Client: How does a nanobody grip a site where greasy side chains lie among charges and exposed backbone? My target is a bacterial stress-response A/B barrel domain-containing protein.

Target: MASPLWQGADMLHHVVLLRFTAATTPSDIAEISQRFAALPARIAGIQSFAGGPDCSPEGLQQGFTHGWLLSFADAAARDGYLHHPAHLDFVSFLKPFVDDVLVSDFHAS

Starting nanobody: QVKLQQSGGGLVQPGGSLRLSCAASESDISYYNPGWYRQAPGNQRELVATIKKSGRIKYADSVKGRFTISRDNAKNTVYLQMNNLEPGDTAVYYCNLKDIFSIRDDDPYWGQGTQVTVSS

In silico complex, binder last:
Amino acid sequence: MASPLWQGADMLHHVVLLRFTAATTPSDIAEISQRFAALPARIAGIQSFAGGPDCSPEGLQQGFTHGWLLSFADAAARDGYLHHPAHLDFVSFLKPFVDDVLVSDFHAS
Amino acid sequence: QVKLQQSGGGLVQPGGSLRLSCAASESDISYYNPGWYRQAPGNQRELVATIKKSGRIKYADSVKGRFTISRDNAKNTVYLQMNNLEPGDTAVYYCNLKDIFSIRDDDPYWGQGTQVTVSS
């Protein structure tokens, strides 16, 4: 049931799509997923977290096999997440396994 | 910490070719998105070409069809092949390596610059 369009309209959604290197194994991806999912417990301001392997039948993935969706109350919370030491540590761990990333941030409308 | 050493360049006549090289040390370029930029006197530094770790390539409109960026991860080197050079290509050329997960606070690594002069 839609209240005014503005309910939750200020929430910021952070989409991350990853394209892994050819050398990245399913075991590597499992550890990456586990470490990513551990961030909400360590970083204040993450309001929701979901992610997993692509299951789209359209064939438009362009090699991006996995995606994550996080939500934040606002841009300040998103910026705090981006610069949080736990996030930076995770990125450092992640970097050798990834050959491309696509990030899109948007407010729910 | 990455160190970038540029080579290639110099004086060439219009229509000529040059190949610029950018060799990295103390790090593996396969973790980065390399790029070439140029700066002519009195101008801001402008993008020439980038090649992502994934292999996706972007060129400035002014160089499309004449310049080719490439990378050789085994030699830890990024190249810019410049063909059919024009006087407007005269500039100092810089390579950089940008982290694929660059956050606004991260500094890219820059080469020292290489002069290219196209003069009749």

Consultant: It needs to cover the nonpolar surface while giving buried polar groups partners. All structures and binding changes here come from computation rather than measurement. Numbering is sequential along each chain, with no antibody scheme, and replacements are always in the binder. The template is the best design so far.

Client: How do asparagine in place of Lys52, alanine in place of Arg56 and threonine in place of Asp105 affect the starting design?

Consultant: The variant probably underperforms it badly and has no reliable pose. Originally, binder Lys52 and Arg56 form salt bridges with target Asp100, and binder Asp105 hydrogen-bonds to target His83. Removing both positive charges may be costly.

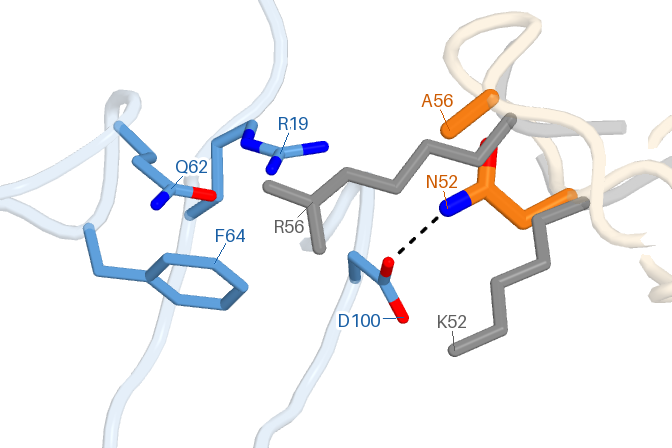
Asparagine at 52 and alanine at 56 (orange), with old side chains in gray and target Arg19, Gln62, Phe64 and Asp100 in blue. Only one of the repeated predictions is pictured each time, with dashes for its possible hydrogen bonds; the text goes by what most predictions agree on, which may be fewer bonds.

Client: Is stronger binding predicted with glutamate in place of Ser30 and phenylalanine in place of Tyr31?

Consultant: Yes, it appears stronger, and this becomes the template. In CDR1, Phe31 rests against target Lys95 as well as Pro96, which tyrosine already touches. Position 30 makes no lasting contact. The less polar ring may help, but other contacts shift too: binder Ile103 gains target Leu88, and binder Arg56 loses its salt bridge and its proximity to the target's like-charged Arg19.

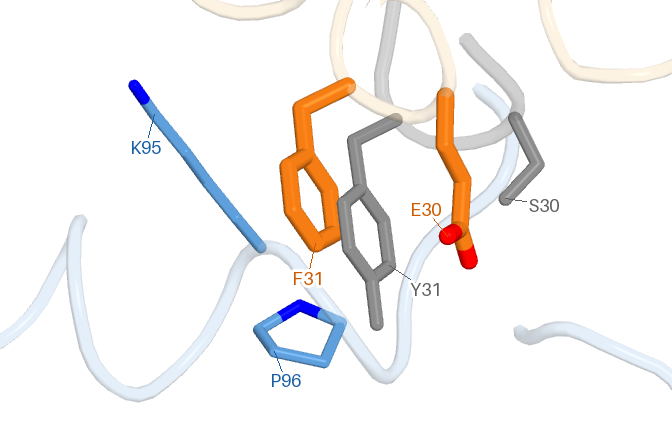
Phenylalanine at 31 and glutamate at 30, with target Lys95 and Pro96.

Client: Is binding diminished with tyrosine in place of Lys52 and glutamate in place of Asp105?

Consultant: Yes, predicted binding drops sharply, with no dependable pose. Tyrosine cannot reproduce the salt bridge to target Asp100, a likelier cause than altering Asp105, which only grazes target His83.

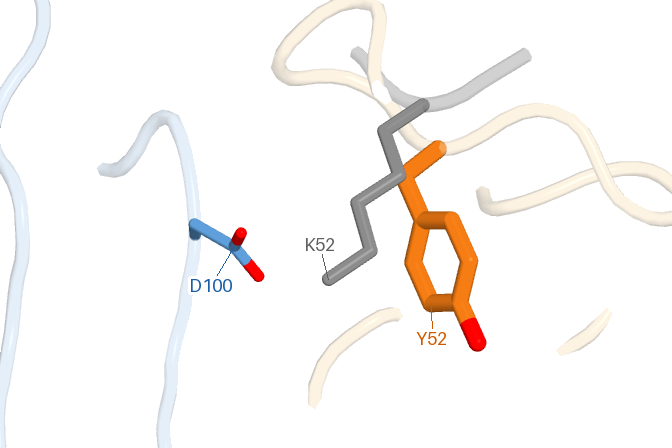
Tyrosine at 52, with target Asp100.

Client: How do tryptophan in place of Ser54 and valine in place of Ile103 compare?

Consultant: They probably fall far below the template, and placement is uncertain. Tryptophan may crowd target Asp99, where the small serine sits, while valine may not reach isoleucine's target partners, Leu88 and Val91.

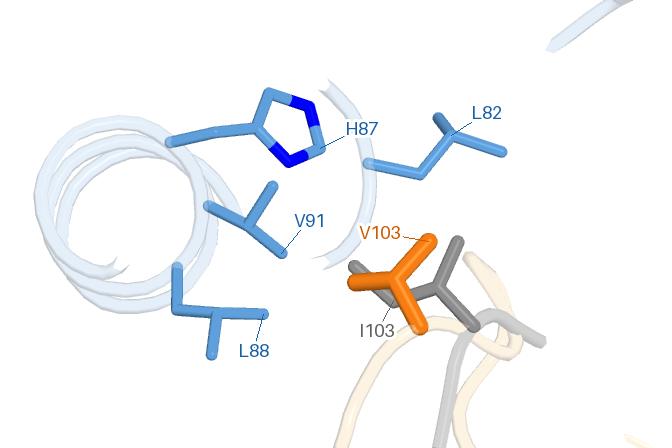
Valine at 103, with target Leu82, His87, Leu88 and Val91.

Client: Does binding strengthen with leucine in place of Lys53, tyrosine in place of Asp99 and serine in place of Asp105?

Consultant: No, it is predicted to be much weaker, without a convincing pose. Binder Lys53 hydrogen-bonds to the backbone of target Lys95 and Val98, which leucine's side chain cannot do. The binder also loses the Asp99 charge that pairs with target Lys95, so the cause is unresolved.

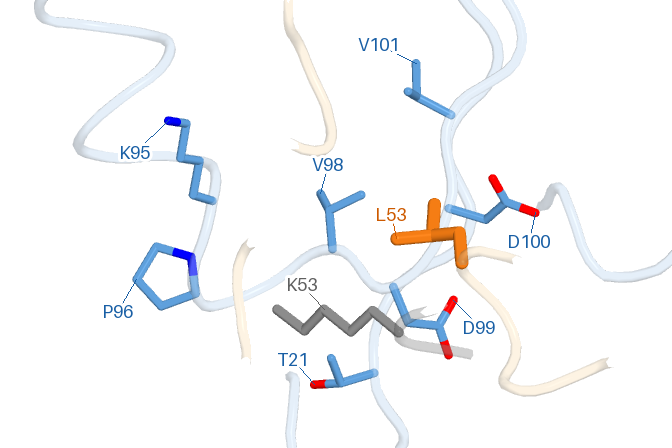
Leucine at 53, overlaid on the earlier pose, with target Lys95, Val98 and Asp99.

Client: Does binding weaken with phenylalanine in place of Tyr32, asparagine in place of Lys58 and arginine in place of Lys98?

Consultant: No, predicted binding is enhanced, and all three enter the template. None of these positions touches the target consistently before or after, so contacts don't explain the gain.

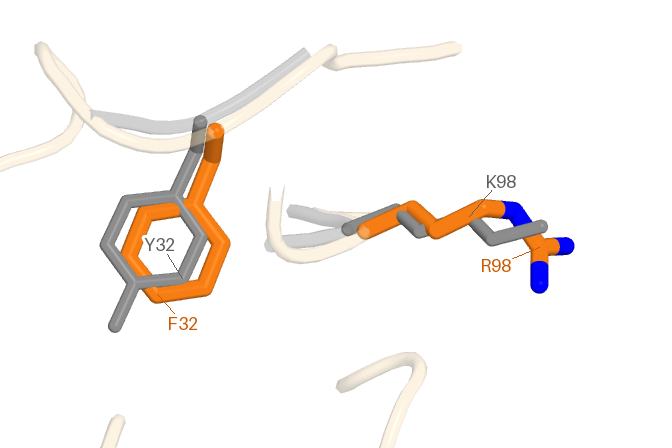
Phenylalanine at 32 and arginine at 98, with no target residue nearby.

Client: Evaluate lysine in place of Arg56, proline in place of Asp99 and serine in place of Arg104.

Consultant: This variant probably underperforms by a wide margin. It loses the salt bridge to target Lys95 and a faint contact with target Gln62. Binder Ser104 gains a hydrogen bond to target His83, and binder Ile103 reaches target Leu82, apparently without compensating.

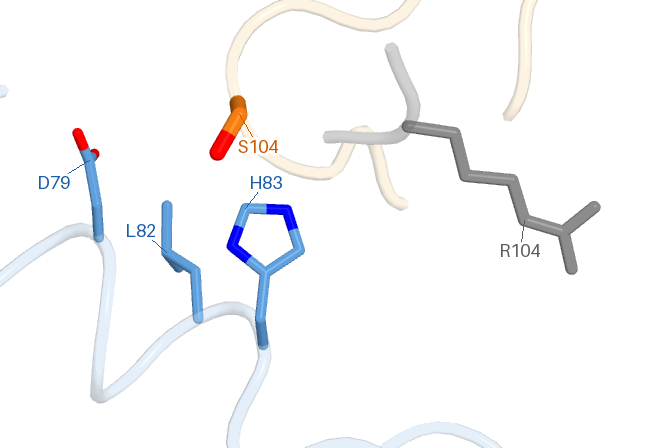
Serine at 104, the old binder overlaid on the new pose, with target Asp79, Leu82 and His83.

Client: Is binding stronger with lysine in place of Arg56, proline in place of Asp99 and isoleucine in place of Pro108?

Consultant: No, it is modelled as weaker. The same Lys95 and Gln62 contacts disappear, and binder Ile103 trades target Leu88 and Val91 for Leu82. Neither residue at 108 has a steady partner.

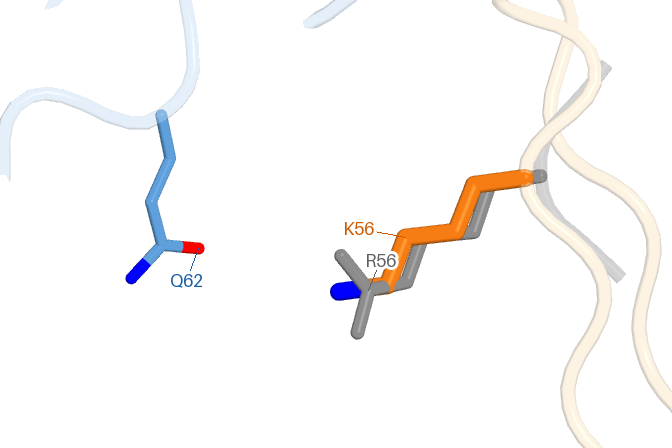
Lysine at 56, with target Gln62.

Client: Is binding reduced with just proline in place of Asp99 and isoleucine in place of Pro108?

Consultant: Yes, greatly, the prediction suggests. Again the salt bridge goes and Ile103 shifts. Keeping binder Arg56 offers no rescue.

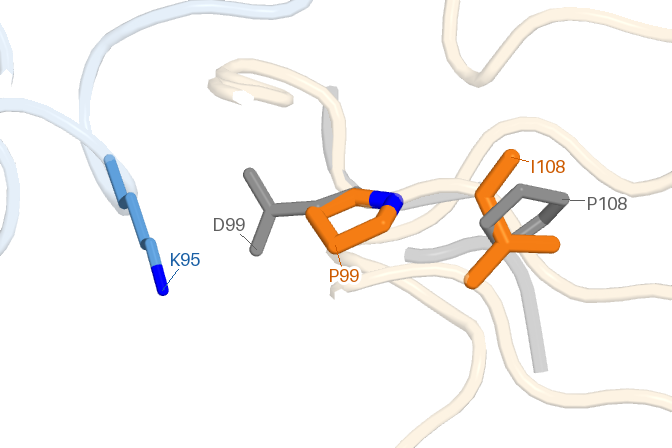
Proline at 99 and isoleucine at 108, with target Lys95.

Client: How do valine in place of Asn33, asparagine in place of Lys53 and threonine in place of Ile57 fare?

Consultant: Probably far worse than the template, with no settled pose. Of the original three, only Lys53 steadily contacts the target. Asparagine can donate hydrogen bonds but may be too short to reach the same backbone.

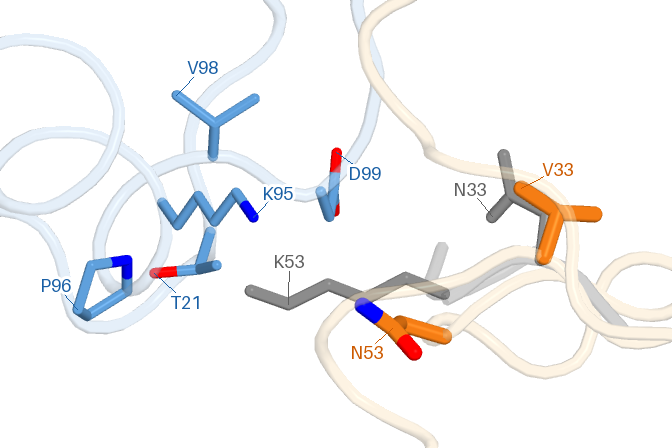
Asparagine at 53 and valine at 33, overlaid on the earlier pose, with target Lys95, Val98 and Asp99.

Client: Is tighter binding expected with serine in place of Arg104 and isoleucine in place of Pro108?

Consultant: No, it appears comparable, so the template stays. Neither position holds the target before or after. Binder Ile103 exchanges target Leu88 and Val91 for Leu82 and His83, perhaps an even trade.

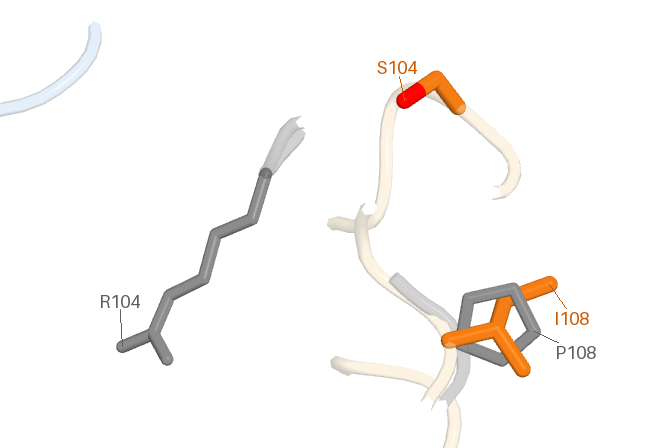
Serine at 104 and isoleucine at 108, the old binder overlaid on the new pose, with no target residue nearby.

Client: Is binding diminished with lysine in place of Arg56 and serine in place of Arg104?

Consultant: No, it is predicted to be about the same, and the template stands. Only Arg56's light touch on target Gln62 goes, suggesting that contact is dispensable.

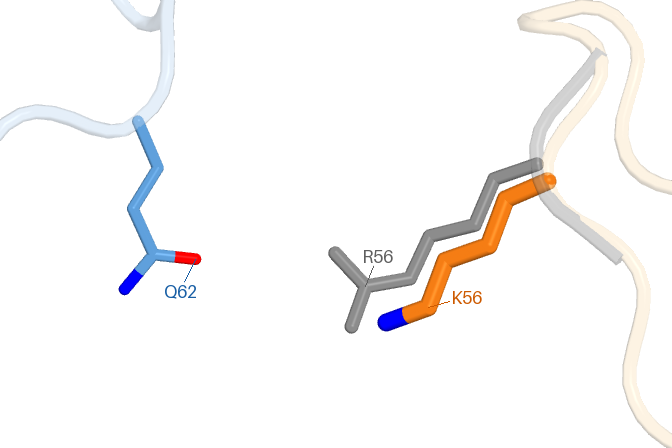
Lysine at 56, with target Gln62.

Client: Evaluate arginine in place of Lys53, asparagine in place of Asp99 and isoleucine in place of Phe101.

Consultant: The variant probably underperforms the template. Arginine keeps lysine's backbone hydrogen bonds and adds one to target Pro96. However, neutral asparagine merely brushes target Lys95, and isoleucine loses the ring's contact with target Val98. Those losses may outweigh the extra bond.

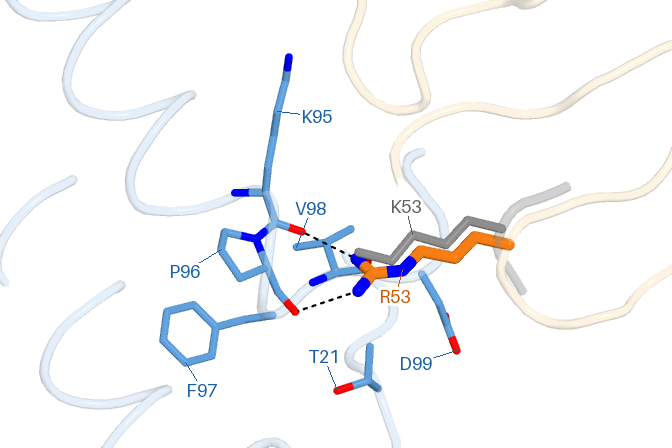
Arginine at 53, with target Lys95, Pro96 and Val98.

Client: Does binding improve with glutamine in place of Phe31, valine in place of Arg56 and asparagine in place of Asp99?

Consultant: No, computed binding weakens. Glutamine only skims target Lys95 and Pro96, whose hydrocarbon portions plausibly suit a ring better. The Lys95 salt bridge and Gln62 contact also go, although binder Ile100 gains packing against target Val98.

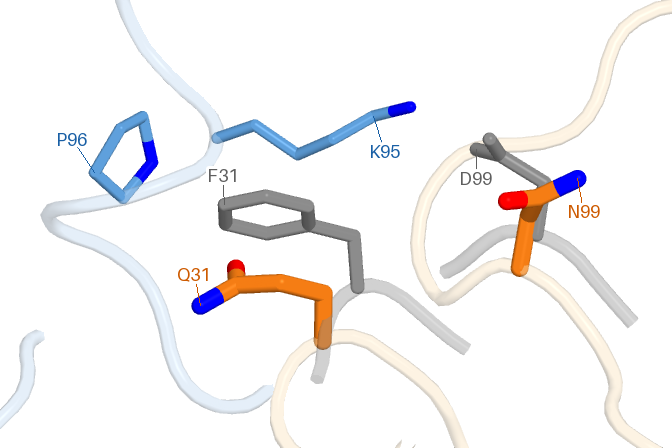
Glutamine at 31 and asparagine at 99, with target Lys95 and Pro96.

Client: Does binding decline with tyrosine in place of Ser54, leucine in place of Ile100 and isoleucine in place of Asp105?

Consultant: Yes, steeply in the prediction, leaving no trustworthy pose. Binder Ser54 and target Asp99 share a backbone-to-backbone hydrogen bond, a close approach that a bulky ring could obstruct. The other two original residues make only glancing contacts.

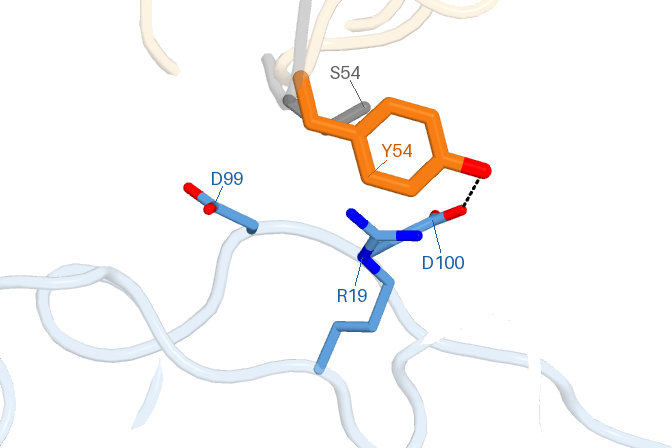
Tyrosine at 54, with target Arg19, Asp99 and Asp100.

Client: How do proline in place of Asp99, serine in place of Arg104 and isoleucine in place of Pro108 compare?

Consultant: This variant probably outperforms the template, and succeeds it. None of the new residues contacts the target steadily, the Lys95 salt bridge is lost, and binder Ile103 moves from target Leu88 and Val91 to Leu82 and His83. That shift also occurs without Pro99 and brings no gain, so contacts alone don't explain this. The three may shape CDR3 jointly.

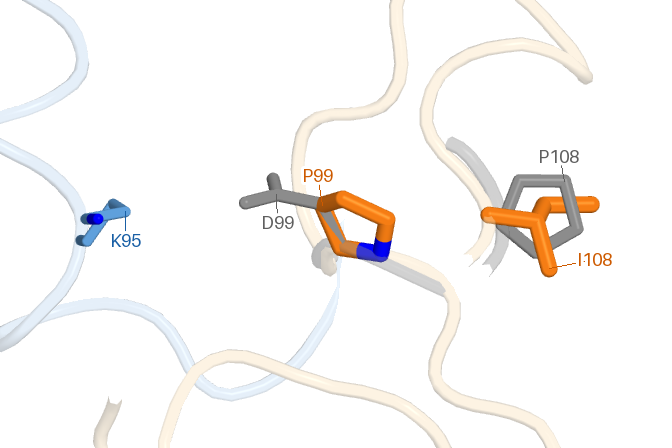
Proline at 99 and isoleucine at 108, with target Lys95.

Client: Is binding stronger with leucine in place of Phe31, phenylalanine in place of Ile100 and leucine in place of Phe101?

Consultant: No, it is expected to be far weaker, with placement unresolved. Binder Phe101 nestles among target Leu18, Val91, Leu94, Lys95, Val98 and Val101. Leucine may underfill that space, though losing the ring at 31 or adding one at 100 could also hurt.

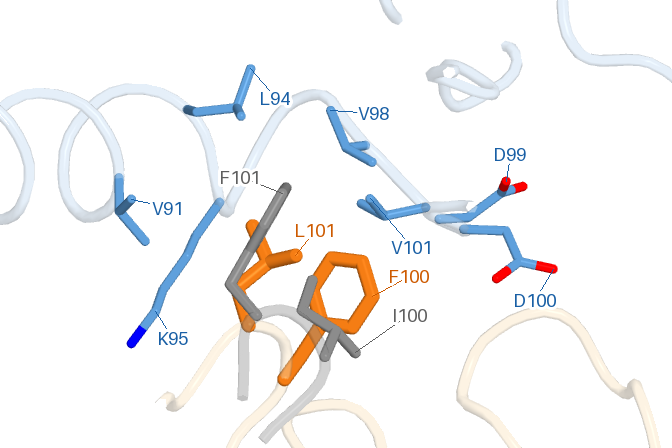
Leucine at 101 and phenylalanine at 100, with target Val91, Leu94, Lys95, Val98 and Val101.

Client: Is binding diminished with tyrosine in place of Phe31 and valine in place of Ile103?

Consultant: Yes, predicted binding is diminished. Tyrosine retains target Lys95 and Pro96, whereas valine keeps target Leu82 but loses His83. Shorter reach may be responsible, though the added hydroxyl could contribute.

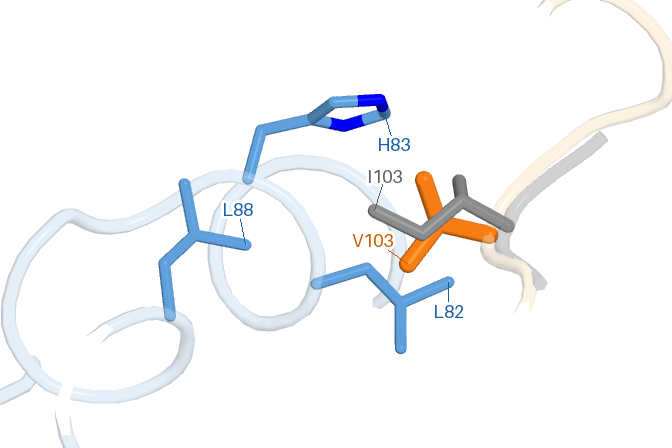
Valine at 103, with target Leu82, His83 and Leu88.

Client: Which design is best overall?

Consultant: The one carrying Glu30, Phe31, Phe32, Asn58, Arg98, Pro99, Ser104 and Ile108. Its predicted binding is far better than the starting design's, with moderate confidence in the interface.

Final nanobody: QVKLQQSGGGLVQPGGSLRLSCAASESDIEFFNPGWYRQAPGNQRELVATIKKSGRINYADSVKGRFTISRDNAKNTVYLQMNNLEPGDTAVYYCNLRPIFSISDDDIYWGQGTQVTVSS

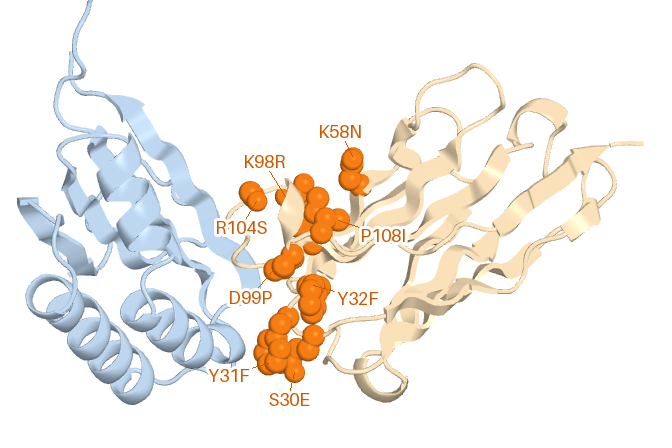
The final complex, target pale blue and binder pale orange, with side chains that differ from the start as orange spheres.

Client: What does this target want from a binder?

Consultant: The predictions favor a polar CDR2 alongside hydrophobic contacts from the other loops. In CDR2, that means a positive charge at 52 for target Asp100, a long hydrogen-bond donor at 53 for the target backbone, and a small residue at 54 beside target Asp99. Elsewhere, they favor binder Phe101 in the hydrophobic cluster, Phe31 against target Lys95 and Pro96, and Ile103 against target Leu82 and His83. Binder Pro99, Ser104 and Ile108 are favored as a set.

They disfavor neutralizing 52, shortening 53, enlarging 54, shrinking the hydrophobic side chains, or introducing Pro99 without both companions. Because replacements always come in groups, these single-position preferences remain inferences.